Student: The target is a DUF3572 family protein: MIDSTGHRISAEQAEEIATQALVQMTSDPEQVGRFLATSGIGPEAIRTAAAEPGFLAGVLEFYMSDEALLLAFCENAGIRPTMIAAARHVLAKDLPNDA
The starting binder is a nanobody, numbered sequentially along its chain: DVQLVESGGGLVQPGGSLRLSCAASGRTSSNYVTGWFRQAPGKEREFVVAIAGELILGDAVSLEGRFTISRDNAKNTVYLQINSLRPEDTAVYYCASNRVRSLRGIGSPEGYDYWGQGTLVTVSS

A model of the two together, with the target as the first chain:
Amino acid sequence: MIDSTGHRISAEQAEEIATQALVQMTSDPEQVGRFLATSGIGPEAIRTAAAEPGFLAGVLEFYMSDEALLLAFCENAGIRPTMIAAARHVLAKDLPNDA
Amino acid sequence: DVQLVESGGGLVQPGGSLRLSCAASGRTSSNYVTGWFRQAPGKEREFVVAIAGELILGDAVSLEGRFTISRDNAKNTVYLQINSLRPEDTAVYYCASNRVRSLRGIGSPEGYDYWGQGTLVTVSS
Repeated sequence: MIDSTGHRISAEQAEEIATQALVQMTSDPEQVGRFLATSGIGPEAIRTAAAEPGFLAGVLEFYMSDEALLLAFCENAGIRPTMIAAARHVLAKDLPNDA
Repeated sequence: DVQLVESGGGLVQPGGSLRLSCAASGRTSSNYVTGWFRQAPGKEREFVVAIAGELILGDAVSLEGRFTISRDNAKNTVYLQINSLRPEDTAVYYCASNRVRSLRGIGSPEGYDYWGQGTLVTVSS
């Protein structure tokens, strides 16, 4: 059972996890290409978007849709897979629509 | 755990090119960022460019695209190619690295825990 309600992480921890996921994704040009195509942004725009919680939540959602990629990242980063879902939730929860 | 050694600095003529190397010892992984900074005499340390994975981060407008960063994972080395050198590029060049935490601070020296000792680039007048 995923303990998404019993594990709290900060916005800073969530940003760190998602940023590491983004960086690891770039080591595979095919994966980064797929992500950018679905996001509608170019490589130059990543730097300006990469600090935005909504963009970072989208990165984690990309991982969550690909179990092999997700598990490889978690093993490499020393992060439990349940923390990925918690990080995405934190990043998505704090985004006001009108911000 | 990570040690960085810059090399490749030296005296060059204006308009010339130079390739700096940042060799890392110890274990690094794709979740590290490596950045290049420079410090000219009497100036603050200035961000040049960084690479995280294959993501290249820099301000190409301020540097007019003359600086190119690349990585050779087999050699655990990051390179900085500097083209069309000008006297104002004279500086000590530092490489720096850290585990990726946030990209919003990548242009600030406070975002990096590991630093090389620097390599001097002098562009003759």
Where do they meet?

Tutor: On a mostly helical surface of the target. The binder's CDR2 lies against target V23, T26 and S27, while CDR3 reaches E15, E16, T19, Q20, V23 and A51. All structures and outcomes here are computed predictions, untested by experiment.

Student: The first trial is G105L in CDR3, where the binder's glycine has no steady target contact. What happens?

Tutor: It ranks about level with the start, which remains the current lead. Leucine finds no lasting partner either, so its greasy side chain probably has nothing to bury against.

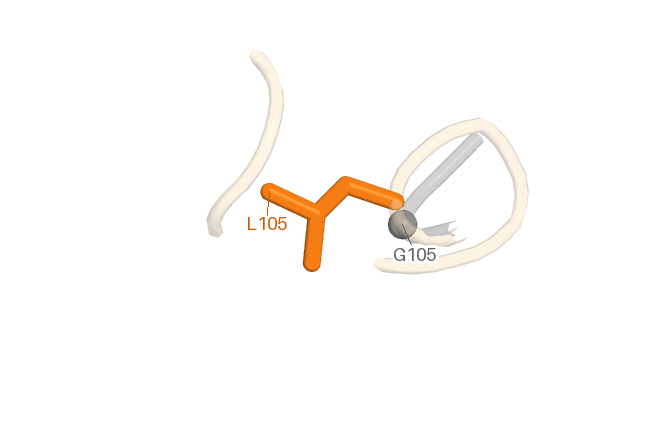
G105L has no target residue near enough to draw; close-ups show the old side chain in gray, the new in orange and target residues in blue. The close-ups each come from a single predicted structure, whose polar contacts are dashed; a bond that most other predictions lack is treated as absent in the text.

Student: And R101N? That CDR3 arginine rests against target E16.

Tutor: It is predicted to diminish binding and is dropped. Asparagine still touches E16, but binder A52 loses target V23, and binder V100 loses its backbone hydrogen bond to Q20. A long, positive side chain may suit this acidic neighbor better.

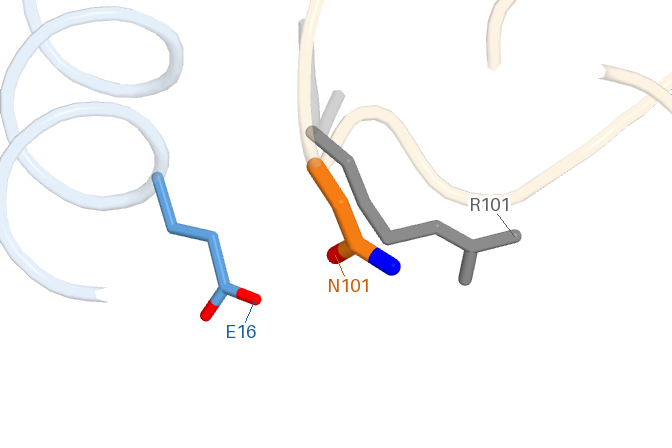
R101N is shown with target E16.

Student: What about G53N in CDR2, where glycine only grazes target V23 and T26?

Tutor: That ranks higher and becomes the current lead. Asparagine sits against V23 and hydrogen-bonds to its backbone, as well as to T26 and S27. Its small amide seems to suit these polar groups, outweighing the packing lost between binder V100 and V23, and binder R104 and A51.

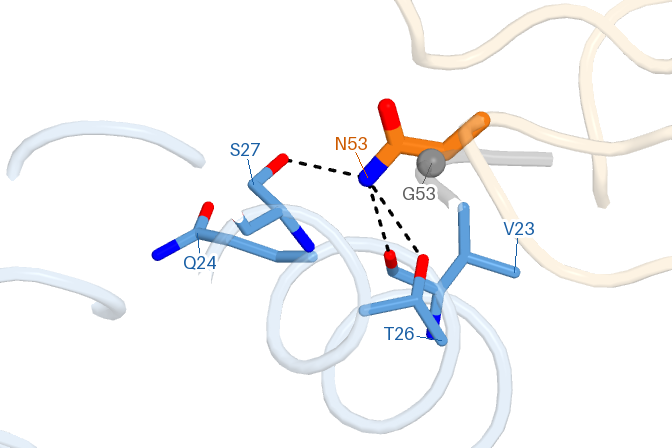
G53N is shown with target V23, Q24, T26 and S27.

Student: Next is G107L, at a CDR3 glycine with no stable hold on the target.

Tutor: The mutation is predicted to destabilize the complex, so glycine stays. Leucine makes no steady contact itself. Binder L55 and L57 pick up target I46 and R47, but binder R104 loses its hydrogen bond to the A51 backbone. The effect may be indirect, through loop shape.

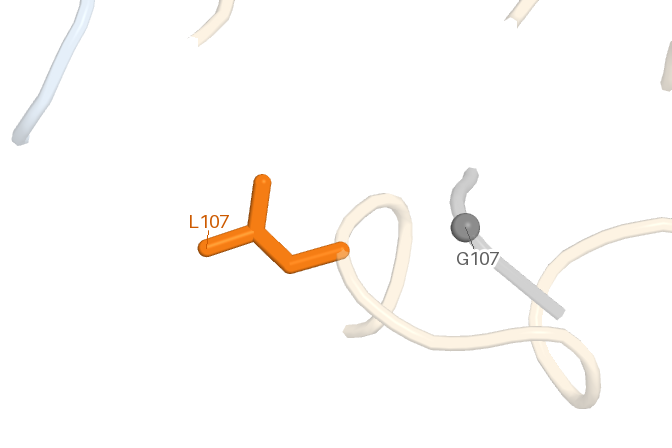
G107L is shown with no target residue in drawing range.

Student: How does A52L fare? The CDR2 alanine lies against target V23.

Tutor: It ranks far higher, making A52L/G53N the current lead. The pose shifts, and leucine packs against target L22 and T26. Binder E54 now bonds backbone to backbone with T26, and framework F47 meets target R47, though binder N53 gives up its V23 packing and S27 bond. The larger hydrophobic side chain probably reaches surface that alanine cannot, reseating the binder.

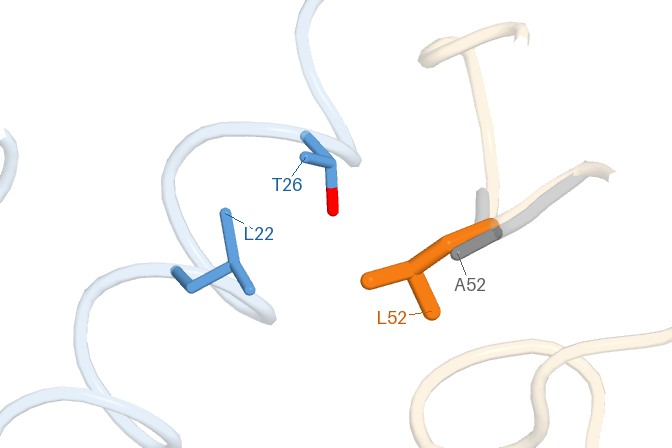
A52L is shown with target L22 and T26, the old binder overlaid on the new pose.

Student: In that pose, CDR3's I106 leans on target R47. What does I106G do?

Tutor: Predicted binding diminishes sharply, so isoleucine stays. Glycine loses the contact, and the backbone bond between binder A60 and target E44 goes too. A side chain here probably helps support R47 or brace the loop.

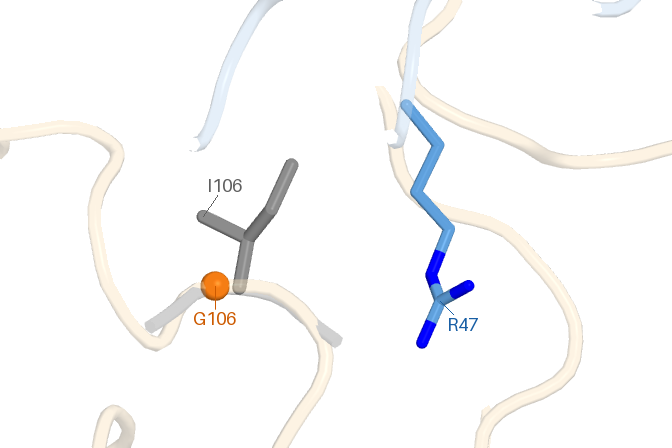
I106G is shown with target R47.

Student: And G107P, now that this glycine brushes target R47?

Tutor: It ranks far below the current lead. Proline has no steady contact. Binder L103 gains target L56, but L52 comes off T26, and the binder's backbone bonds to E44 and T19 disappear. Proline's ring may forbid a backbone shape that glycine allows.

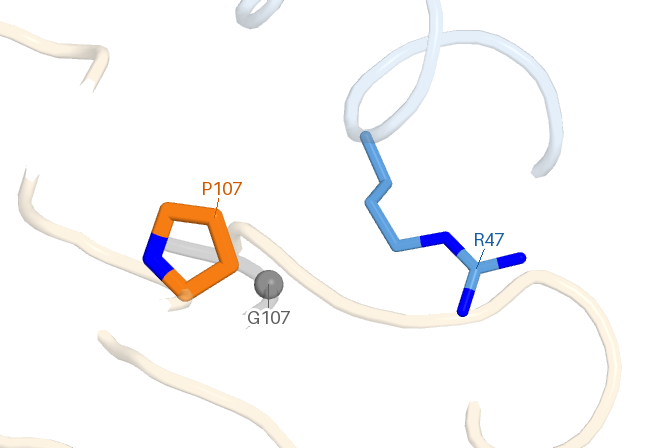
G107P is shown with target R47.

Student: What about G107R, at the same glycine beside R47?

Tutor: The complex is predicted to be strongly destabilized, and the current lead stands. Arginine hydrogen-bonds to the R47 backbone, and CDR3 gains packing on target E15 and L56. However, binder F47 and G58 lose R47, and L52 loses T26. The added bulk apparently disturbs more valuable contacts.

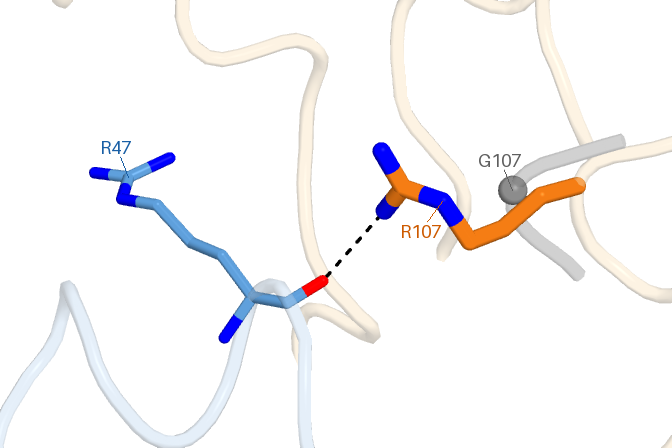
G107R is shown with target R47.

Student: Then N53Y. The binder's asparagine hydrogen-bonds to target T26 and the V23 backbone, and nestles against T26 and S27.

Tutor: Tyrosine ranks much lower and is discarded. The prediction settles on no reliable pose, so its contacts are unknown. The ring may be too large for a spot that fits a compact amide.

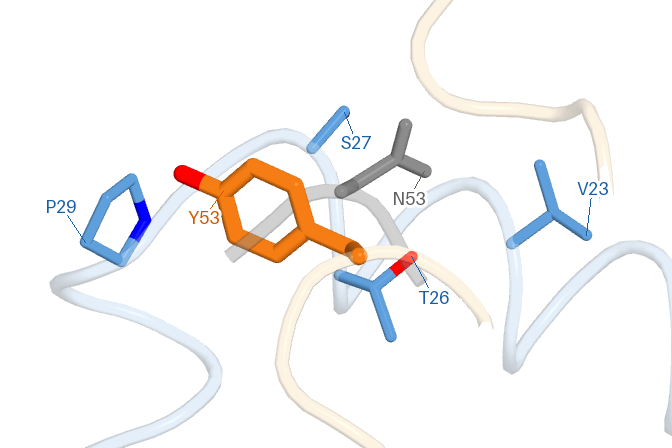
N53Y is shown with target V23, T26, S27 and P29.

Student: What of G58S in CDR2? The glycine's backbone bonds to that of target R47.

Tutor: It is predicted to boost binding and joins the current lead. Serine keeps that bond, adds a backbone bond to I46, and hydrogen-bonds to the P43 backbone. Binder L55 also gains target V32. A small hydroxyl seems well suited to the exposed backbone where this target loop enters a helix.

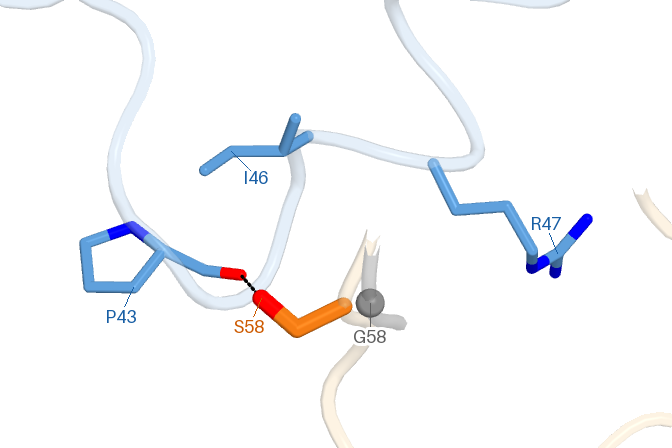
G58S is shown with target P43, I46 and R47.

Student: And E54I? This CDR2 glutamate touches target T26 and P29 and shares a backbone bond with T26.

Tutor: The design ranks lower, so glutamate remains. Isoleucine keeps the bond and packs on P29 and V32, and binder N53 regains S27. But binder L55 loses V32 and L36, and S58 loses its bond to I46. Isoleucine may be crowding its neighbor off the hydrophobic patch.

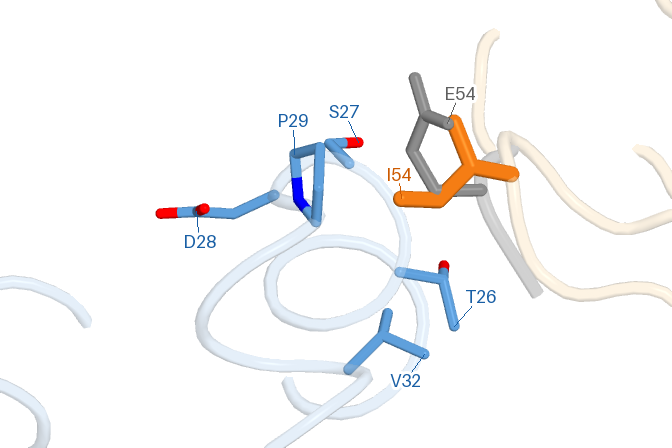
E54I is shown with target T26, S27, D28, P29 and V32.

Student: In CDR1, N31 sits against target V23. Does N31Q matter?

Tutor: Predicted binding is essentially unchanged, and the mutation is not carried forward. Glutamine makes the same contact, so either amide length seems acceptable.

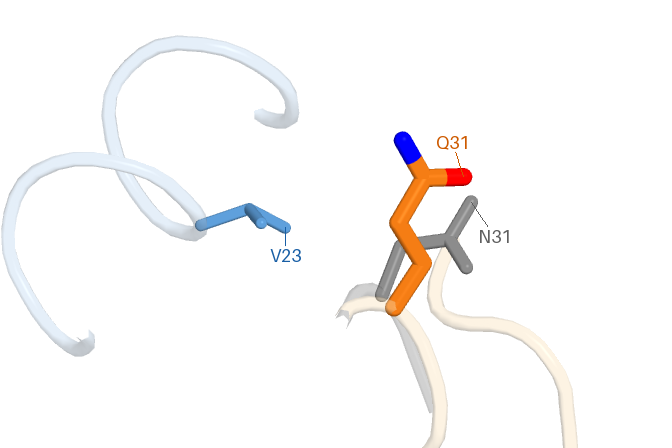
N31Q is shown with target V23.

Student: How about L57V in CDR2, where leucine only skims target I46, R47 and A50?

Tutor: It is predicted to diminish binding greatly, so leucine stays. Valine just brushes A50, while binder L55 loses V32 and L36, and S58 loses P43. Despite its light contacts, leucine may hold CDR2 in shape.

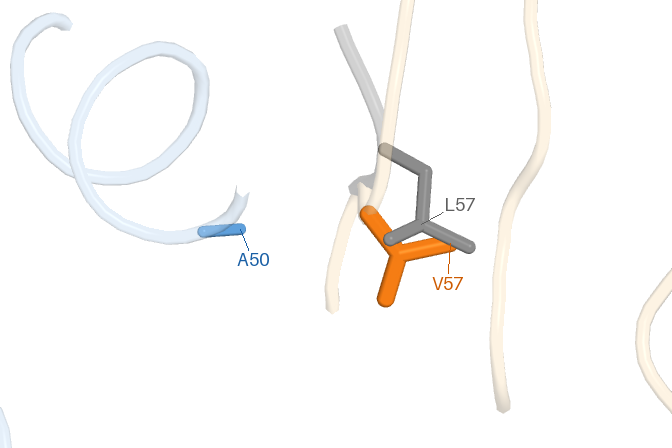
L57V is shown with target A50, the old binder overlaid on the new pose.

Student: What does G107T do, at the glycine that grazes target R47?

Tutor: It ranks far lower and is set aside. Threonine packs on R47, but again L55 leaves V32 and L36, and S58 lets go of P43. With leucine, proline and arginine also ranking lower, this position probably needs glycine's small size or backbone freedom.

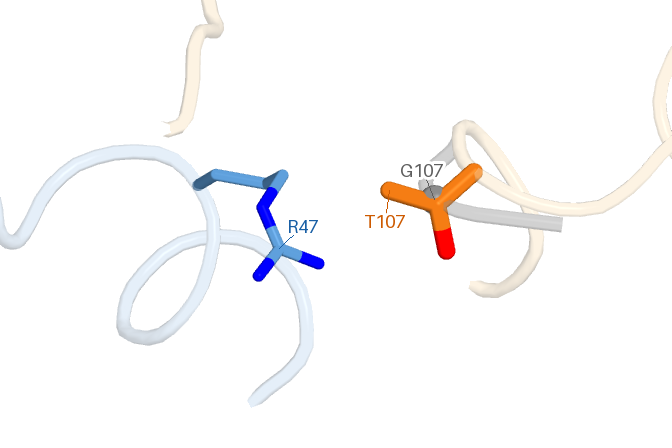
G107T is shown with target R47.

Student: And L57D, replacing that leucine lightly touching target I46, R47 and A50?

Tutor: A large destabilization of the complex is predicted, so the current lead holds. Aspartate makes no steady contact, and the pose moves. CDR3 gains contacts with target E15 and T19, but binder L52 leaves L22 and T26, and E54 loses its backbone bond. Since valine also fares badly, leucine's shape probably matters along with its hydrophobicity.

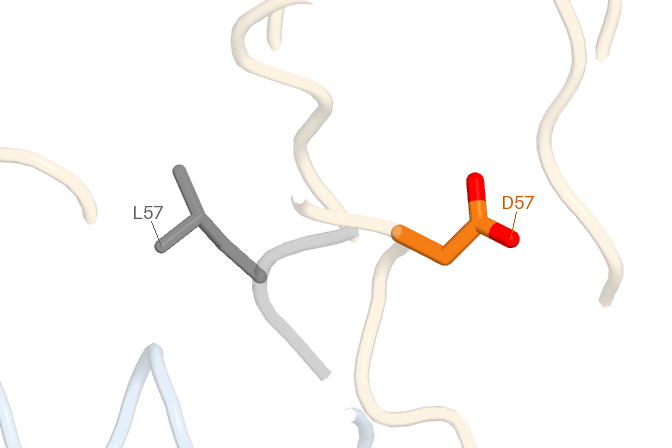
L57D is shown with the old binder overlaid on the new pose and no target residue close enough to draw.

Student: What about I106T, at the isoleucine resting on target R47?

Tutor: It ranks about the same, and isoleucine is retained. Threonine only grazes R47. Given glycine's result, a branched side chain bracing the loop may matter more than close packing.

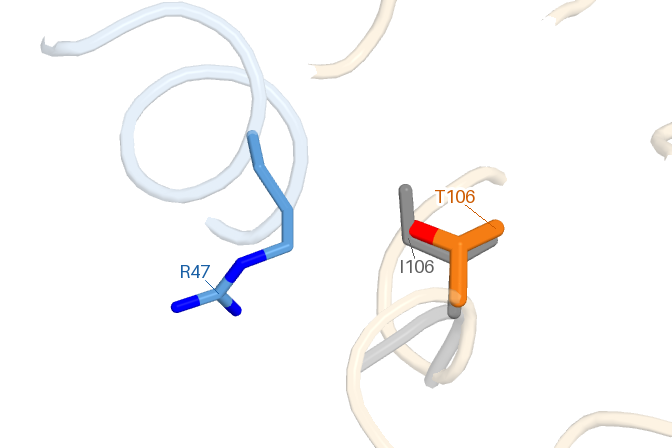
I106T is shown with target R47.

Student: Which design is best overall?

Tutor: A52L/G53N/G58S ranks far above the start, with a confidently predicted interface: DVQLVESGGGLVQPGGSLRLSCAASGRTSSNYVTGWFRQAPGKEREFVVAILNELILSDAVSLEGRFTISRDNAKNTVYLQINSLRPEDTAVYYCASNRVRSLRGIGSPEGYDYWGQGTLVTVSS

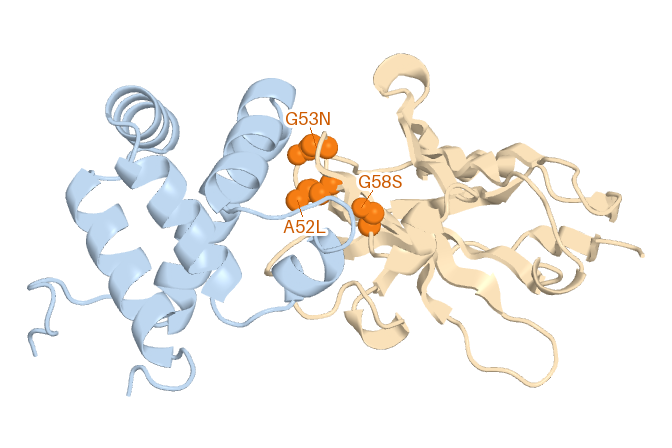
The final complex shows the target in pale blue, the binder in pale orange and the mutated side chains as orange spheres.

Student: So what does this target want from a binder?

Tutor: The predictions favor an interface centered on CDR2. That means leucine at 52 against target L22 and T26, a compact amide at 53 bonding to T26, and serine at 58 meeting the backbone of P43, I46 and R47. They also favor keeping E54 and L57, which seem to leave L55 seated on target V32, L36 and I46.

Around that core, though not probed by mutation, binder F47 packs on target R47 and D59 forms a salt bridge with it. Binder L103 covers L22, A50 and F55, and R104 pairs with E15.

Elsewhere in CDR3, the predictions prefer arginine to asparagine at 101, isoleucine or threonine at 106, and glycine at 107. They disfavor tyrosine at 53, isoleucine at 54, valine or aspartate at 57, glycine at 106, and every replacement tried at 107. A new contact seems of little value here when it costs the neighbors theirs.